The target is a MarR family transcriptional regulator, with the sequence: MEEINDDSLRHVFMQVIRLQFLRSHSLLENTGMYPGQPPFIFALKKKDGQSQKELGESLGVKPSTITVMAQRLEKNGIVERRQDENDQRKSRIFLTDKGKELCQELERIHSQITDECFKGLTTDEKVIFRRLLMQIRDNLTEVCKNADIKGIEEFCRHHK

The starting binder is an antibody Fv, numbered sequentially along its heavy (H:) and light (L:) chains: VH: EVKLVESGGGLVKPGGSLKLSCAASGFTVSDYRLSWIRQTPEKRLEWVATISAKSIIIYYPDSVKGRFTISKDNARNTLYLQMSSLRSGDTALYYCTRLSMVFPGMNVWGQGTTVTVSS VL: DVLMTQTPLSLPVSLGDQASISCRSSQSVPVVFGFTRLEWYLQKPGQSPKLLIYKVSNRASGVPDRFSGSGSGTDFTLKISRVEAEDLGVYYCFQLAPDRLTFGSGTKLEIK

Backbone model:
């Protein structure tokens, strides 16, 4: 029996990450979206009517990136901007009916990848796997918080 | 066999309109990004329009934006290009193309249909 | 706007010669989903364009190994190690972004 050690676990973990990345992006190619746009759409699905500042903070990206993403999506009729009812200097971003349809396409893609990825796992195995992944995530989050590199610390805060 | 067949080209006066069709066989149009590419008399290839698999996202270059509309009819498994406000610069051989799901690129092309815009 | 310039515009060769075609982009070719979206197409006389090379250096299905692509950033090259009669036609480089499809100026490969 081959010995299971941390290097062999890390190797398989990296293969899983790479393969999931490749499969996800091959399916997303057919949507015509830019890579950063799916998280933007899902953020609005979760909480519609957010300001550009709120979206930037939620997604961990610069305001200029949010502006470009919003402009592209608005040109395609995926989102629309409205003035804030309480502050006419602010705009809020809403999903259109077409944007909600795009969310449904993205949800189908995510469900397809999930089903493909976890095929053959039992419910109990998924429960254990989730706990193990959460431990690894928490370990890395703690190391990133303690790093004396400003850019890495800022990245970890925005993506937790 | 995967195949694309364009039709609907012809002679039209400046300012006129024309609708091109692209019949697909061997695959389902709603599963792929599809595009219109044109070839000018000078043999330059120019992108004209792209439509996503589910027709939710559509792109045009500025040169045709507002004048051309790309669409699909899933029941007929057909791609369309509605052209209006045609100019002499739109004279070209119009191809429809399919993107490969395995790799980026246009790996399936039709034979093309000719549009001539002349007074 | 992105401009793709090919050199030479016309390349006369003898059968069996090596041929080399350059493609220069005015901006770095996009890396989308981890892949450099630079491709080469061949249009033989009377035919539609056909994909030859994708992702800079990957041959499409059925493309002979005498075709090779290379390059990075803004400068790319297509090489044919031994030109055959079936290779004659116009070669186009191409770059793909989600919202932009841009072709090069074209290079005609023809017999001396």
């Amino acid at each position: 029996m081959e010995e299971i050690n941390d290097d062999s676990l890390r190797h398989v973990f990296m293969q899983v990450i790479r393969l999931q990345f490749l499969r996800s992006h091959s399916l997303l190619e057919n949507t015509g979206m830019y890579p950063g746009q799916p998280p933007f759409i899902f953020a609005l699905k979760k909480k519609d009517g957010q300001s550009q500042k709120e979206l930037g903070e939620s997604l961990g990206v610069k305001p200029s990136t949010i502006t470009v993403m919003a402009q592209r999506l608005e040109k395609n009729g995926i989102v629309e901007r409205r003035q804030d009812e309480n502050d006419q200097r602010k705009s809020r971003i809403f999903l259109t009916d077409k944007g909600k349809e795009l969310c449904q396409e993205l949800e189908r893609i995510h469900s397809q990848i999930t089903d493909e990825c976890f095929k053959g796992l039992t419910t109990d195995e998924k429960v254990i796997f989730r706990r193990l992944l959460m431990q690894i995530r928490d370990n890395l989050t703690e190391v990133c918080k303690n790093a004396d590199i400003k850019g890495i610390e800022e990245f970890c805060r925005h993506h937790k | 066999e995967v195949k694309l067949v364009e039709s609907g080209g012809g002679l039209v006066k400046p300012g006129g309109s024309l609708k091109l069709s692209c019949a697909a066989s061997g695959f389902t149009v709603s599963d792929y990004r599809l595009s219109w590419i044109r070839q000018t008399p000078e043999k330059r290839l120019e992108w004209v329009a792209t439509i996503s698999a589910k027709s939710i996202i559509i792109y045009y270059p500025d040169s045709v934006k507002g004048r051309f509309t790309i669409s699909k009819d899933n029941a007929r498994n057909t791609l369309y290009l509605q052209m209006s406000s045609l100019r002499s610069g739109d004279t070209a051989l119009y191809y429809c193309t399919r993107l490969s799901m395995v790799f980026p690129g246009m790996n399936v092309w039709g034979q093309g249909t000719t549009v001539t815009v002349s007074s | 706007d992105v401009l793709m310039t090919q050199t030479p515009l016309s390349l006369p060769v003898s059968l069996g010669d090596q041929a080399s075609i350059s493609c220069r982009s005015s901006q770095s070719v996009p890396v989308v989903f981890g892949f450099t979206r630079l491709e080469w197409y061949l249009q033989k006389p009377g035919q539609s364009p056909k994909l030859l090379i994708y992702k800079v250096s990957n041959r499409a299905s059925g493309v002979p190994d005498r075709f090779s692509g290379s390059g990075s950033g803004t400068d790319f090259t297509l090489k044919i190690s031994r030109v055959e009669a079936e290779d004659l036609g116009v070669y186009y480089c191409f770059q793909l972004a989600p919202d932009r499809l841009t072709f090069g100026s074209g290079t005609k490969l023809e017999i001396k």

All structures and binding effects described here are computed, and none is measured.

The first trial makes the substitution H:I56->W in CDR-H2. The isoleucine lies against K98, E101, L102 and E105 of the target (whose residues carry no prefix), and its backbone hydrogen-bonds to K98. With tryptophan in place, the binder is predicted to underperform the starting design, which remains the incumbent. No reliable bound arrangement emerges, possibly because the indole is too bulky to sit against this helix.

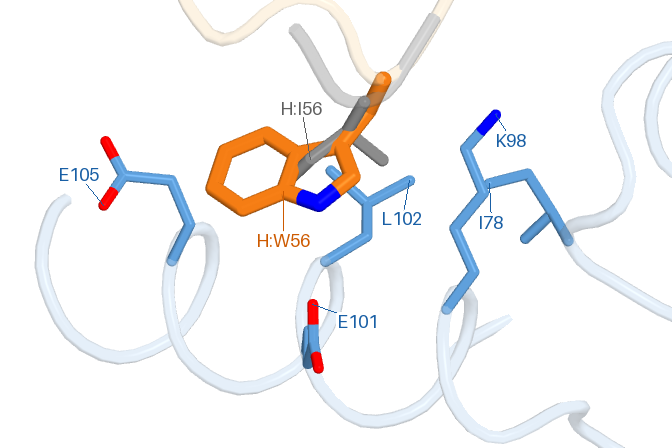
H:I56->W beside K98, E101, L102 and E105, with the old side chain in gray, the new one in orange and target residues in blue. These views use one predicted model apiece and draw its polar contacts as dashes; the text counts only contacts that most of the models share.

The second trial combines H:P104->A in CDR-H3 with L:V32->I and L:F33->L in CDR-L1. The proline has no persistent target contact, the valine touches P35, and the phenylalanine meets H25, E29 and P35. For this variant, the modelled interface binds better, and all three substitutions are carried forward. H:A104 likewise has no steady partner and L:I32 stays on P35, while L:L33 rests on F21 and H25; elsewhere, H:R33 loses contact with G32. Leucine may fit the helix surface more comfortably, but the gain cannot be assigned to any one change.

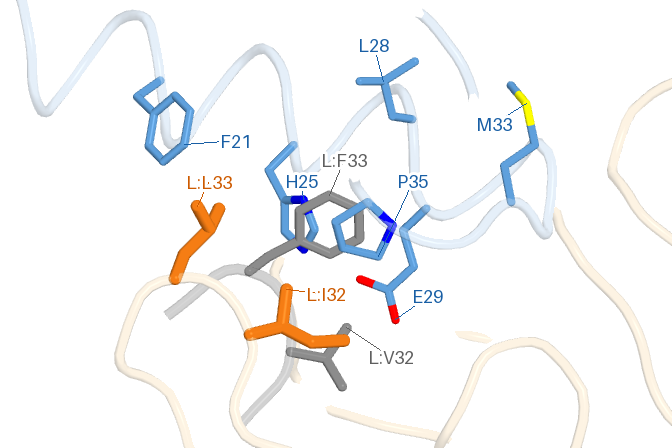
L:F33->L and L:V32->I near F21, H25, E29 and P35.

The third trial introduces H:I57->N, H:F103->R and L:R37->A. In the incumbent, H:I57 touches G32, H:F103 lies on H25 and S26, and L:R37 forms a salt bridge with E29. In this model, the substitutions appear to leave the binder far worse at binding the target, and they are dropped. The variant cannot be placed with confidence. Two hydrophobic side chains turn polar and a charge pair is removed, and any of these changes could be responsible.

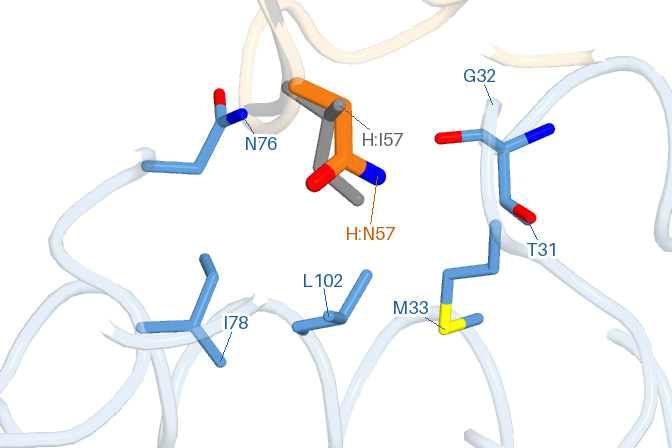
H:I57->N, overlaid on the incumbent's pose, with G32, M33, N76 and I78.

The fourth trial makes H:F103->M, L:L33->I and L:D99->W. The phenylalanine contacts H25 and S26, the leucine contacts F21 and H25, and the CDR-L3 aspartate both touches and hydrogen-bonds to Y34. The main finding is that this combination greatly weakens the predicted interaction, so the incumbent stands. There is no dependable complex to interpret. Replacing a small polar partner of Y34 with a large ring is a plausible cause, although it is not isolated here.

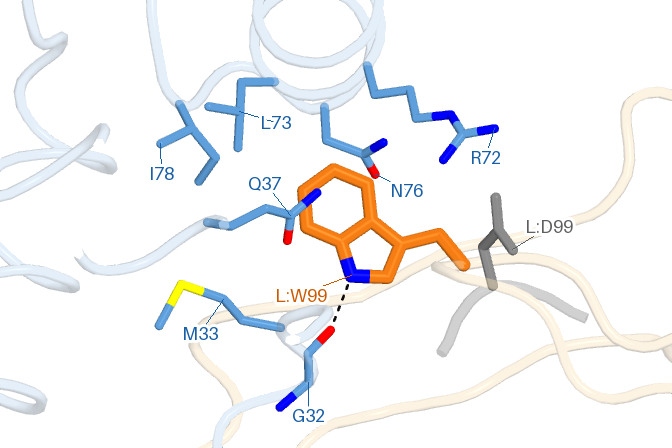
L:D99->W with G32, M33, R72 and N76.

The fifth trial pairs H:Y32->N in CDR-H1 with H:I56->T. The tyrosine only grazes N30, whereas the isoleucine lies against E101, L102 and E105 and bonds to K98 through its backbone. What the pair does, in essence, is sharply reduce predicted binding, and neither change is kept. The binding geometry is left uncertain. Together with the tryptophan result, this suggests that H:I56 supplies a suitable amount of aliphatic bulk, though the loss of the tyrosine may also matter.

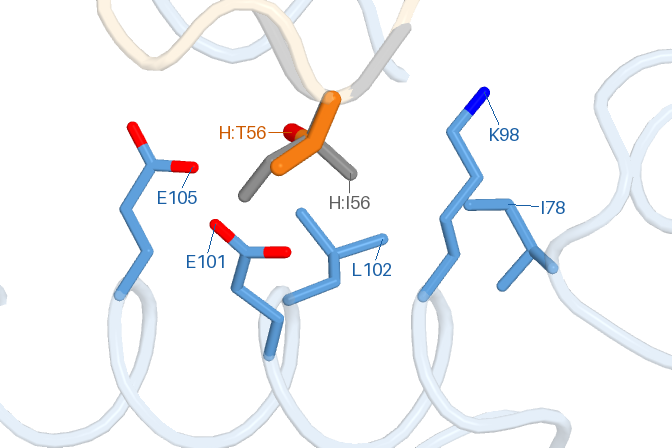
H:I56->T, overlaid on the incumbent's pose, with K98, E101, L102 and E105.

The sixth trial makes H:Y59->R in CDR-H2, where the tyrosine rests on the loop residue G32 and hydrogen-bonds to its backbone. With arginine in place, the binder is predicted to underperform the incumbent, and tyrosine is retained. Arginine preserves the hydrogen bond, but both it and H:I57 lack the former packing against G32. Glycine leaves the backbone exposed, and a flat ring probably covers such a surface better than a flexible, charged chain.

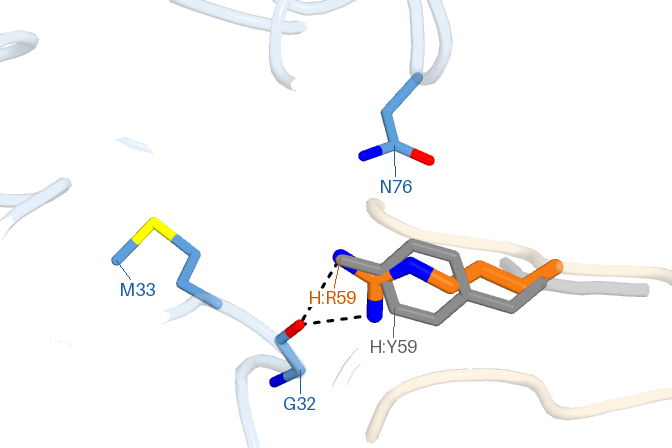
H:Y59->R beside G32, M33 and N76.

The seventh trial makes H:A53->R. This CDR-H2 alanine sits against N30, and the two share a backbone-to-backbone hydrogen bond. For the arginine variant, the computed interface binds far worse, and the substitution is discarded. Arginine keeps both interactions and adds a salt bridge to E105, while the backbone of H:D31 loses a hydrogen bond to N30. The long side chain may disturb the close fit around N30, but the contacts hardly explain so large a decline.

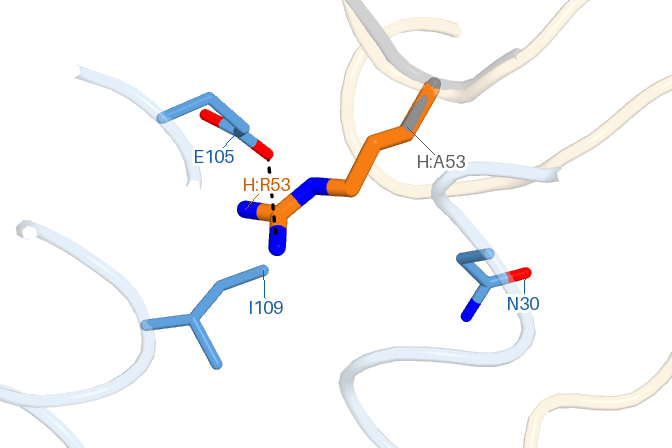
H:A53->R with N30, E105 and I109.

The eighth trial makes H:L99->K in CDR-H3, replacing a leucine in marginal contact with N30. The key result is that it strengthens the predicted interaction, and the variant becomes the incumbent. Lysine lies against E29 and forms a salt bridge with it, and H:Y59 gains a hydrogen bond to N76. The likely benefit is that a position contributing little now offers a complementary charge to an acidic residue within its reach.

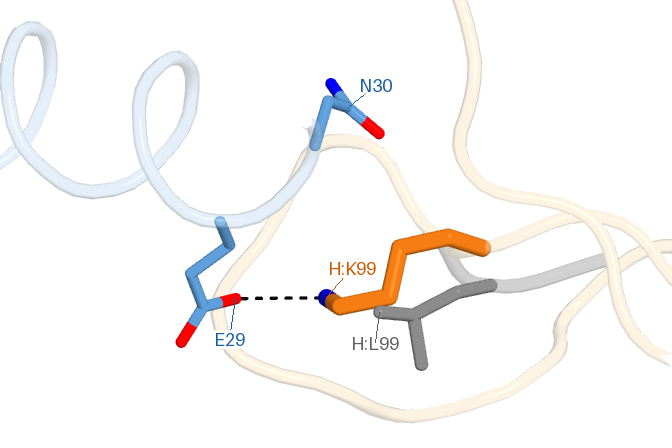
H:L99->K beside E29 and N30.

The ninth trial makes H:I57->V, removing one carbon from a side chain that touches G32. Its effect is to reduce predicted binding, so isoleucine stays. Valine touches both G32 and N76, and N76 now hydrogen-bonds to the backbone of H:I58 instead of to H:Y59. That exchange may be unfavorable, although the contacts give no clear explanation.

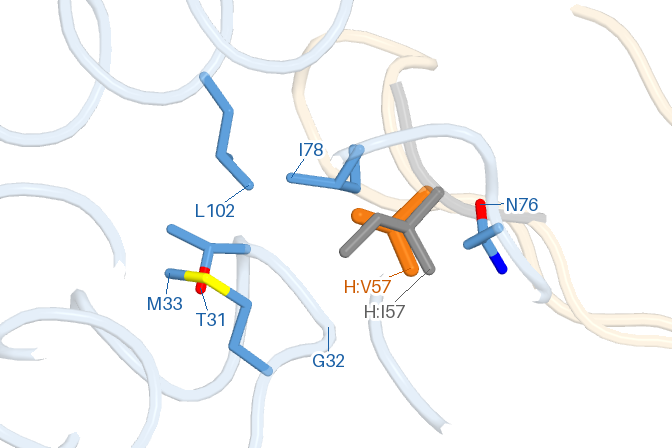
H:I57->V among G32, M33, N76 and I78.

The tenth trial makes H:I57->H, replacing the same isoleucine beside G32. In this model, histidine appears to leave the binder much worse at binding, and the incumbent is unchanged. No trustworthy placement is obtained. Since valine also falls short, as does the combination containing asparagine, the site seems to favor both the size and the nonpolar character of isoleucine.

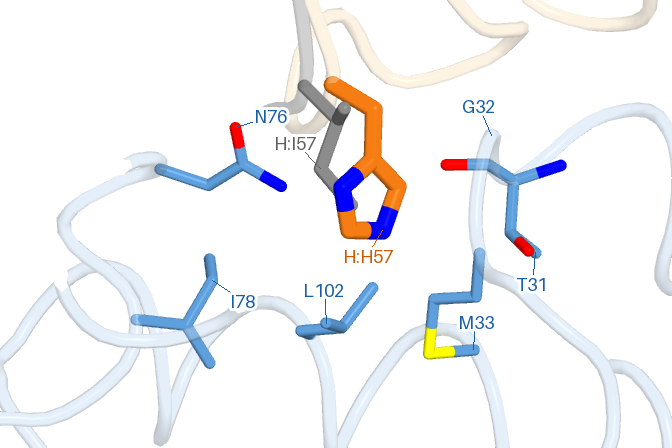
H:I57->H, overlaid on the incumbent's pose, with G32, M33, N76 and I78.

The eleventh trial combines H:Y32->S and H:F103->Y. The tyrosine brushes N30, and the phenylalanine now spans L22, H25, S26 and E29. For this variant, the interface is predicted to bind worse, and both changes are set aside. H:S32 still brushes N30, while H:Y103 hydrogen-bonds to the backbone of L22 but packs against only L22 and H25. The backbone of H:M101 gains a bond to S26, whereas H:R33 loses its packing against N30 and H:Y59 its bond to N76. The new hydrogen bonds apparently fail to offset these losses, for which either substitution could be responsible.

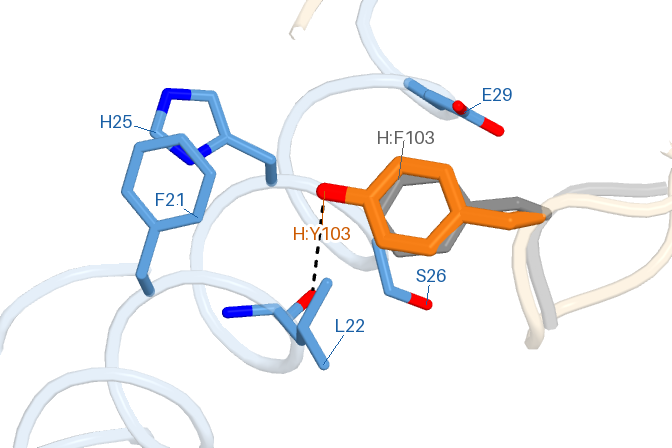
H:F103->Y beside L22, H25, S26 and E29.

The twelfth trial makes H:F103->L and H:A104->P, the latter restoring the original proline. The phenylalanine covers L22, H25, S26 and E29, and the alanine has no lasting contact. With both substitutions in place, the binder is predicted to outperform the incumbent and replaces it. Leucine touches only S26, and proline has no steady partner. E29 loses its contacts with H:K99, including the salt bridge, but gains hydrogen bonds from H:S100 and the backbone of H:M101, while H:I57 moves from G32 to I78. A smaller side chain next to a rigid proline may let CDR-H3 settle differently on the helix, though their contributions cannot be separated.

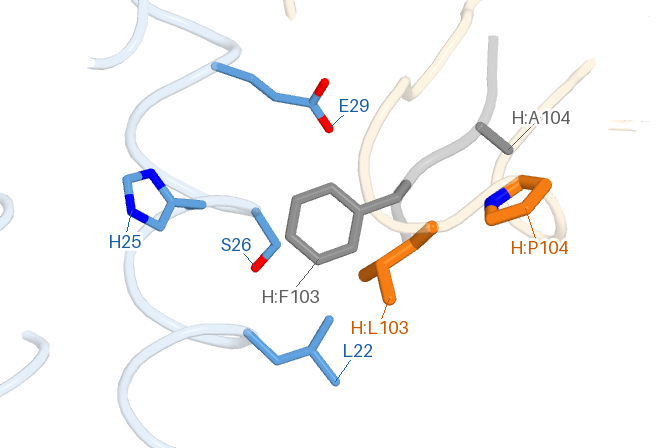
H:F103->L and H:A104->P near L22, H25, S26 and E29.

The thirteenth trial makes H:V102->E. In the incumbent, it is this valine that lies across L22, H25, S26 and E29. The modelled binder appears far worse at binding the target, and valine is kept. Glutamate finds no stable contact, and H:I57 leaves I78. E29 trades its hydrogen bonds with H:S100 and H:M101 for salt bridges with H:K99 and L:R37. A carboxylate is probably ill suited to a patch bounded by nonpolar L22 and acidic E29.

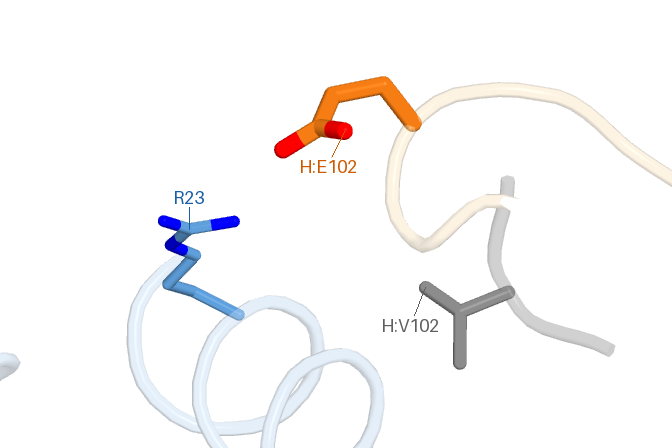
H:V102->E with R23, the earlier binder overlaid on the variant's pose.

The fourteenth trial makes H:Y59->L, at a tyrosine that covers G32 and hydrogen-bonds to both its backbone and N76. The central observation is that it greatly weakens the computed interaction, and it is not adopted. Leucine merely skims N76. Although H:I57 regains G32, the hydrogen bonds from H:I56 to K98 and from L:D99 to Y34 disappear, as does the contact of L:P98 with M33. Read alongside the arginine variant, this suggests that ring and hydroxyl together help seat both chains.

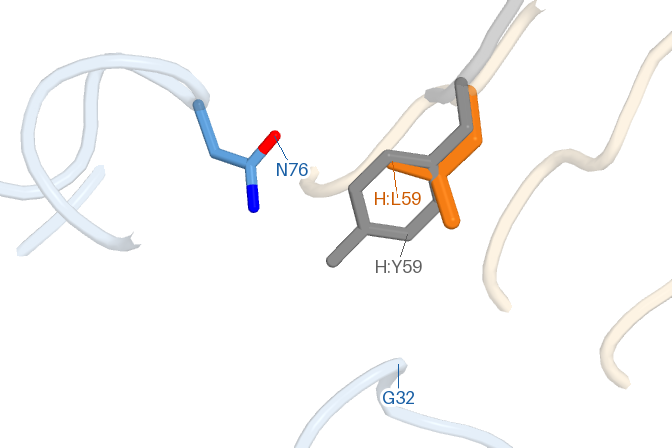
H:Y59->L beside G32 and N76.

The fifteenth trial returns CDR-L1 to its starting sequence through L:I32->V and L:L33->F. The isoleucine touches P35, and the leucine touches F21, H25 and P35. What the reversal does is leave predicted binding about as it was, so the incumbent is retained. Valine keeps P35, phenylalanine meets H25, L28, E29 and P35, and H:I57 regains G32. This surface seems to accept either hydrophobic pair, at least with the present CDR-H3, which leaves the source of the second trial's gain unresolved.

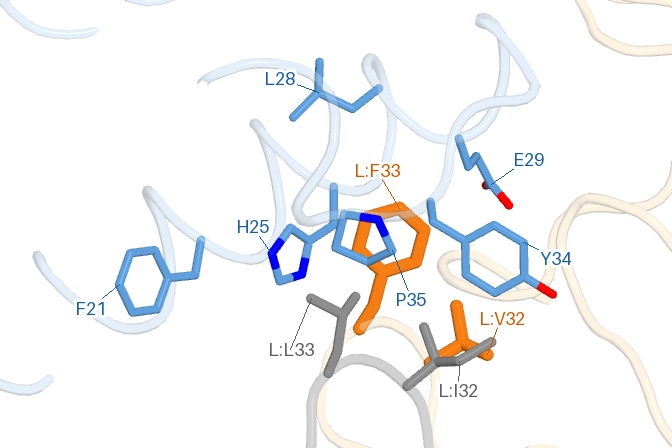
L:L33->F and L:I32->V near F21, H25, L28, E29 and P35.

The sixteenth trial makes L:D99->H. The aspartate rests on Y34, hydrogen-bonds to it and, in this incumbent, forms a salt bridge with R72. With histidine in place, the binder is predicted to fall far short of the incumbent, and aspartate stays. Histidine still touches Y34 and bonds to the backbone of G32, and H:I57 again contacts G32, but both of the aspartate's polar interactions are gone. A largely neutral ring presumably cannot replace a carboxylate that serves a hydrogen-bond donor and a positive charge at once.

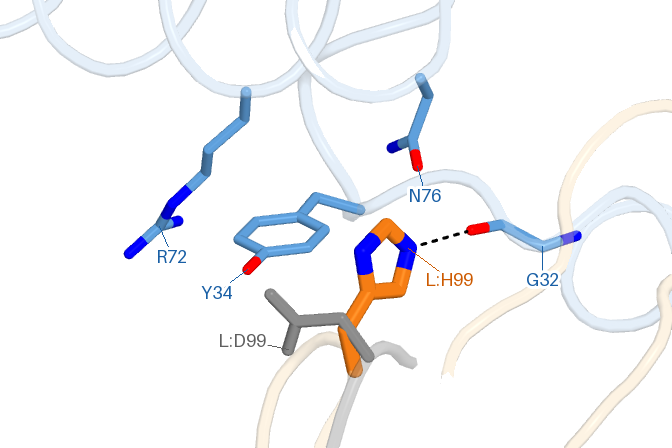
L:D99->H with G32, Y34, R72 and N76.

The best design overall is that of the twelfth trial, which differs from the start by H:L99->K, H:F103->L, L:V32->I and L:F33->L. It is predicted to bind far better than the starting design, and its interface is modelled with confidence.

Its sequence is: VH: EVKLVESGGGLVKPGGSLKLSCAASGFTVSDYRLSWIRQTPEKRLEWVATISAKSIIIYYPDSVKGRFTISKDNARNTLYLQMSSLRSGDTALYYCTRKSMVLPGMNVWGQGTTVTVSS VL: DVLMTQTPLSLPVSLGDQASISCRSSQSVPVILGFTRLEWYLQKPGQSPKLLIYKVSNRASGVPDRFSGSGSGTDFTLKISRVEAEDLGVYYCFQLAPDRLTFGSGTKLEIK

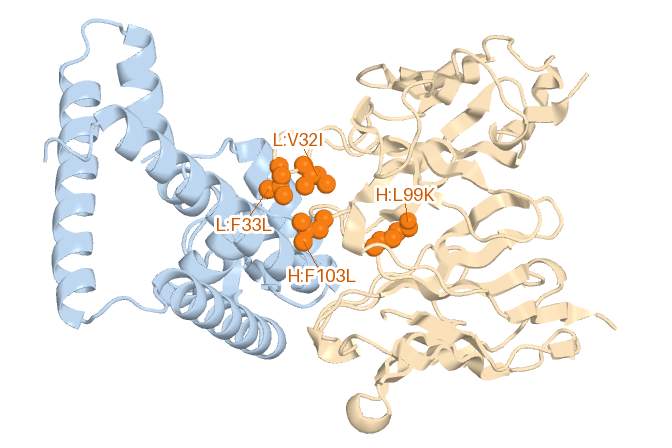
The final complex, with the target in pale blue, the binder in pale orange and the side chains that differ from the start as orange spheres.

The predictions favor a binder that engages the target's helical surface from F21 to T31 together with the loop that follows. On the helix, they favor a compact nonpolar residue at H:V102, hydrogen bonds to E29 from H:S100 and the H:M101 backbone, and a small H:A53 against N30. The pairing of H:L103 with H:P104 is preferred, and H:K99 helps when introduced, although its salt bridge does not persist. Around the loop, they favor the ring and hydroxyl of H:Y59 for G32 and N76, and the carboxylate of L:D99 for Y34 and R72. Isoleucine is the best residue tried at both H:I56, against K98, E101 and L102, and H:I57, against I78, whereas L:32 and L:33 accept either hydrophobic pair.

The predictions disfavor an acid at H:102, a long basic side chain at H:53, resized or polar residues at H:56 and H:57, and the loss of H:Y59 or L:D99. An added salt bridge or hydrogen bond does not by itself improve predicted binding, and several variants that gain one fare worse while losing established contacts.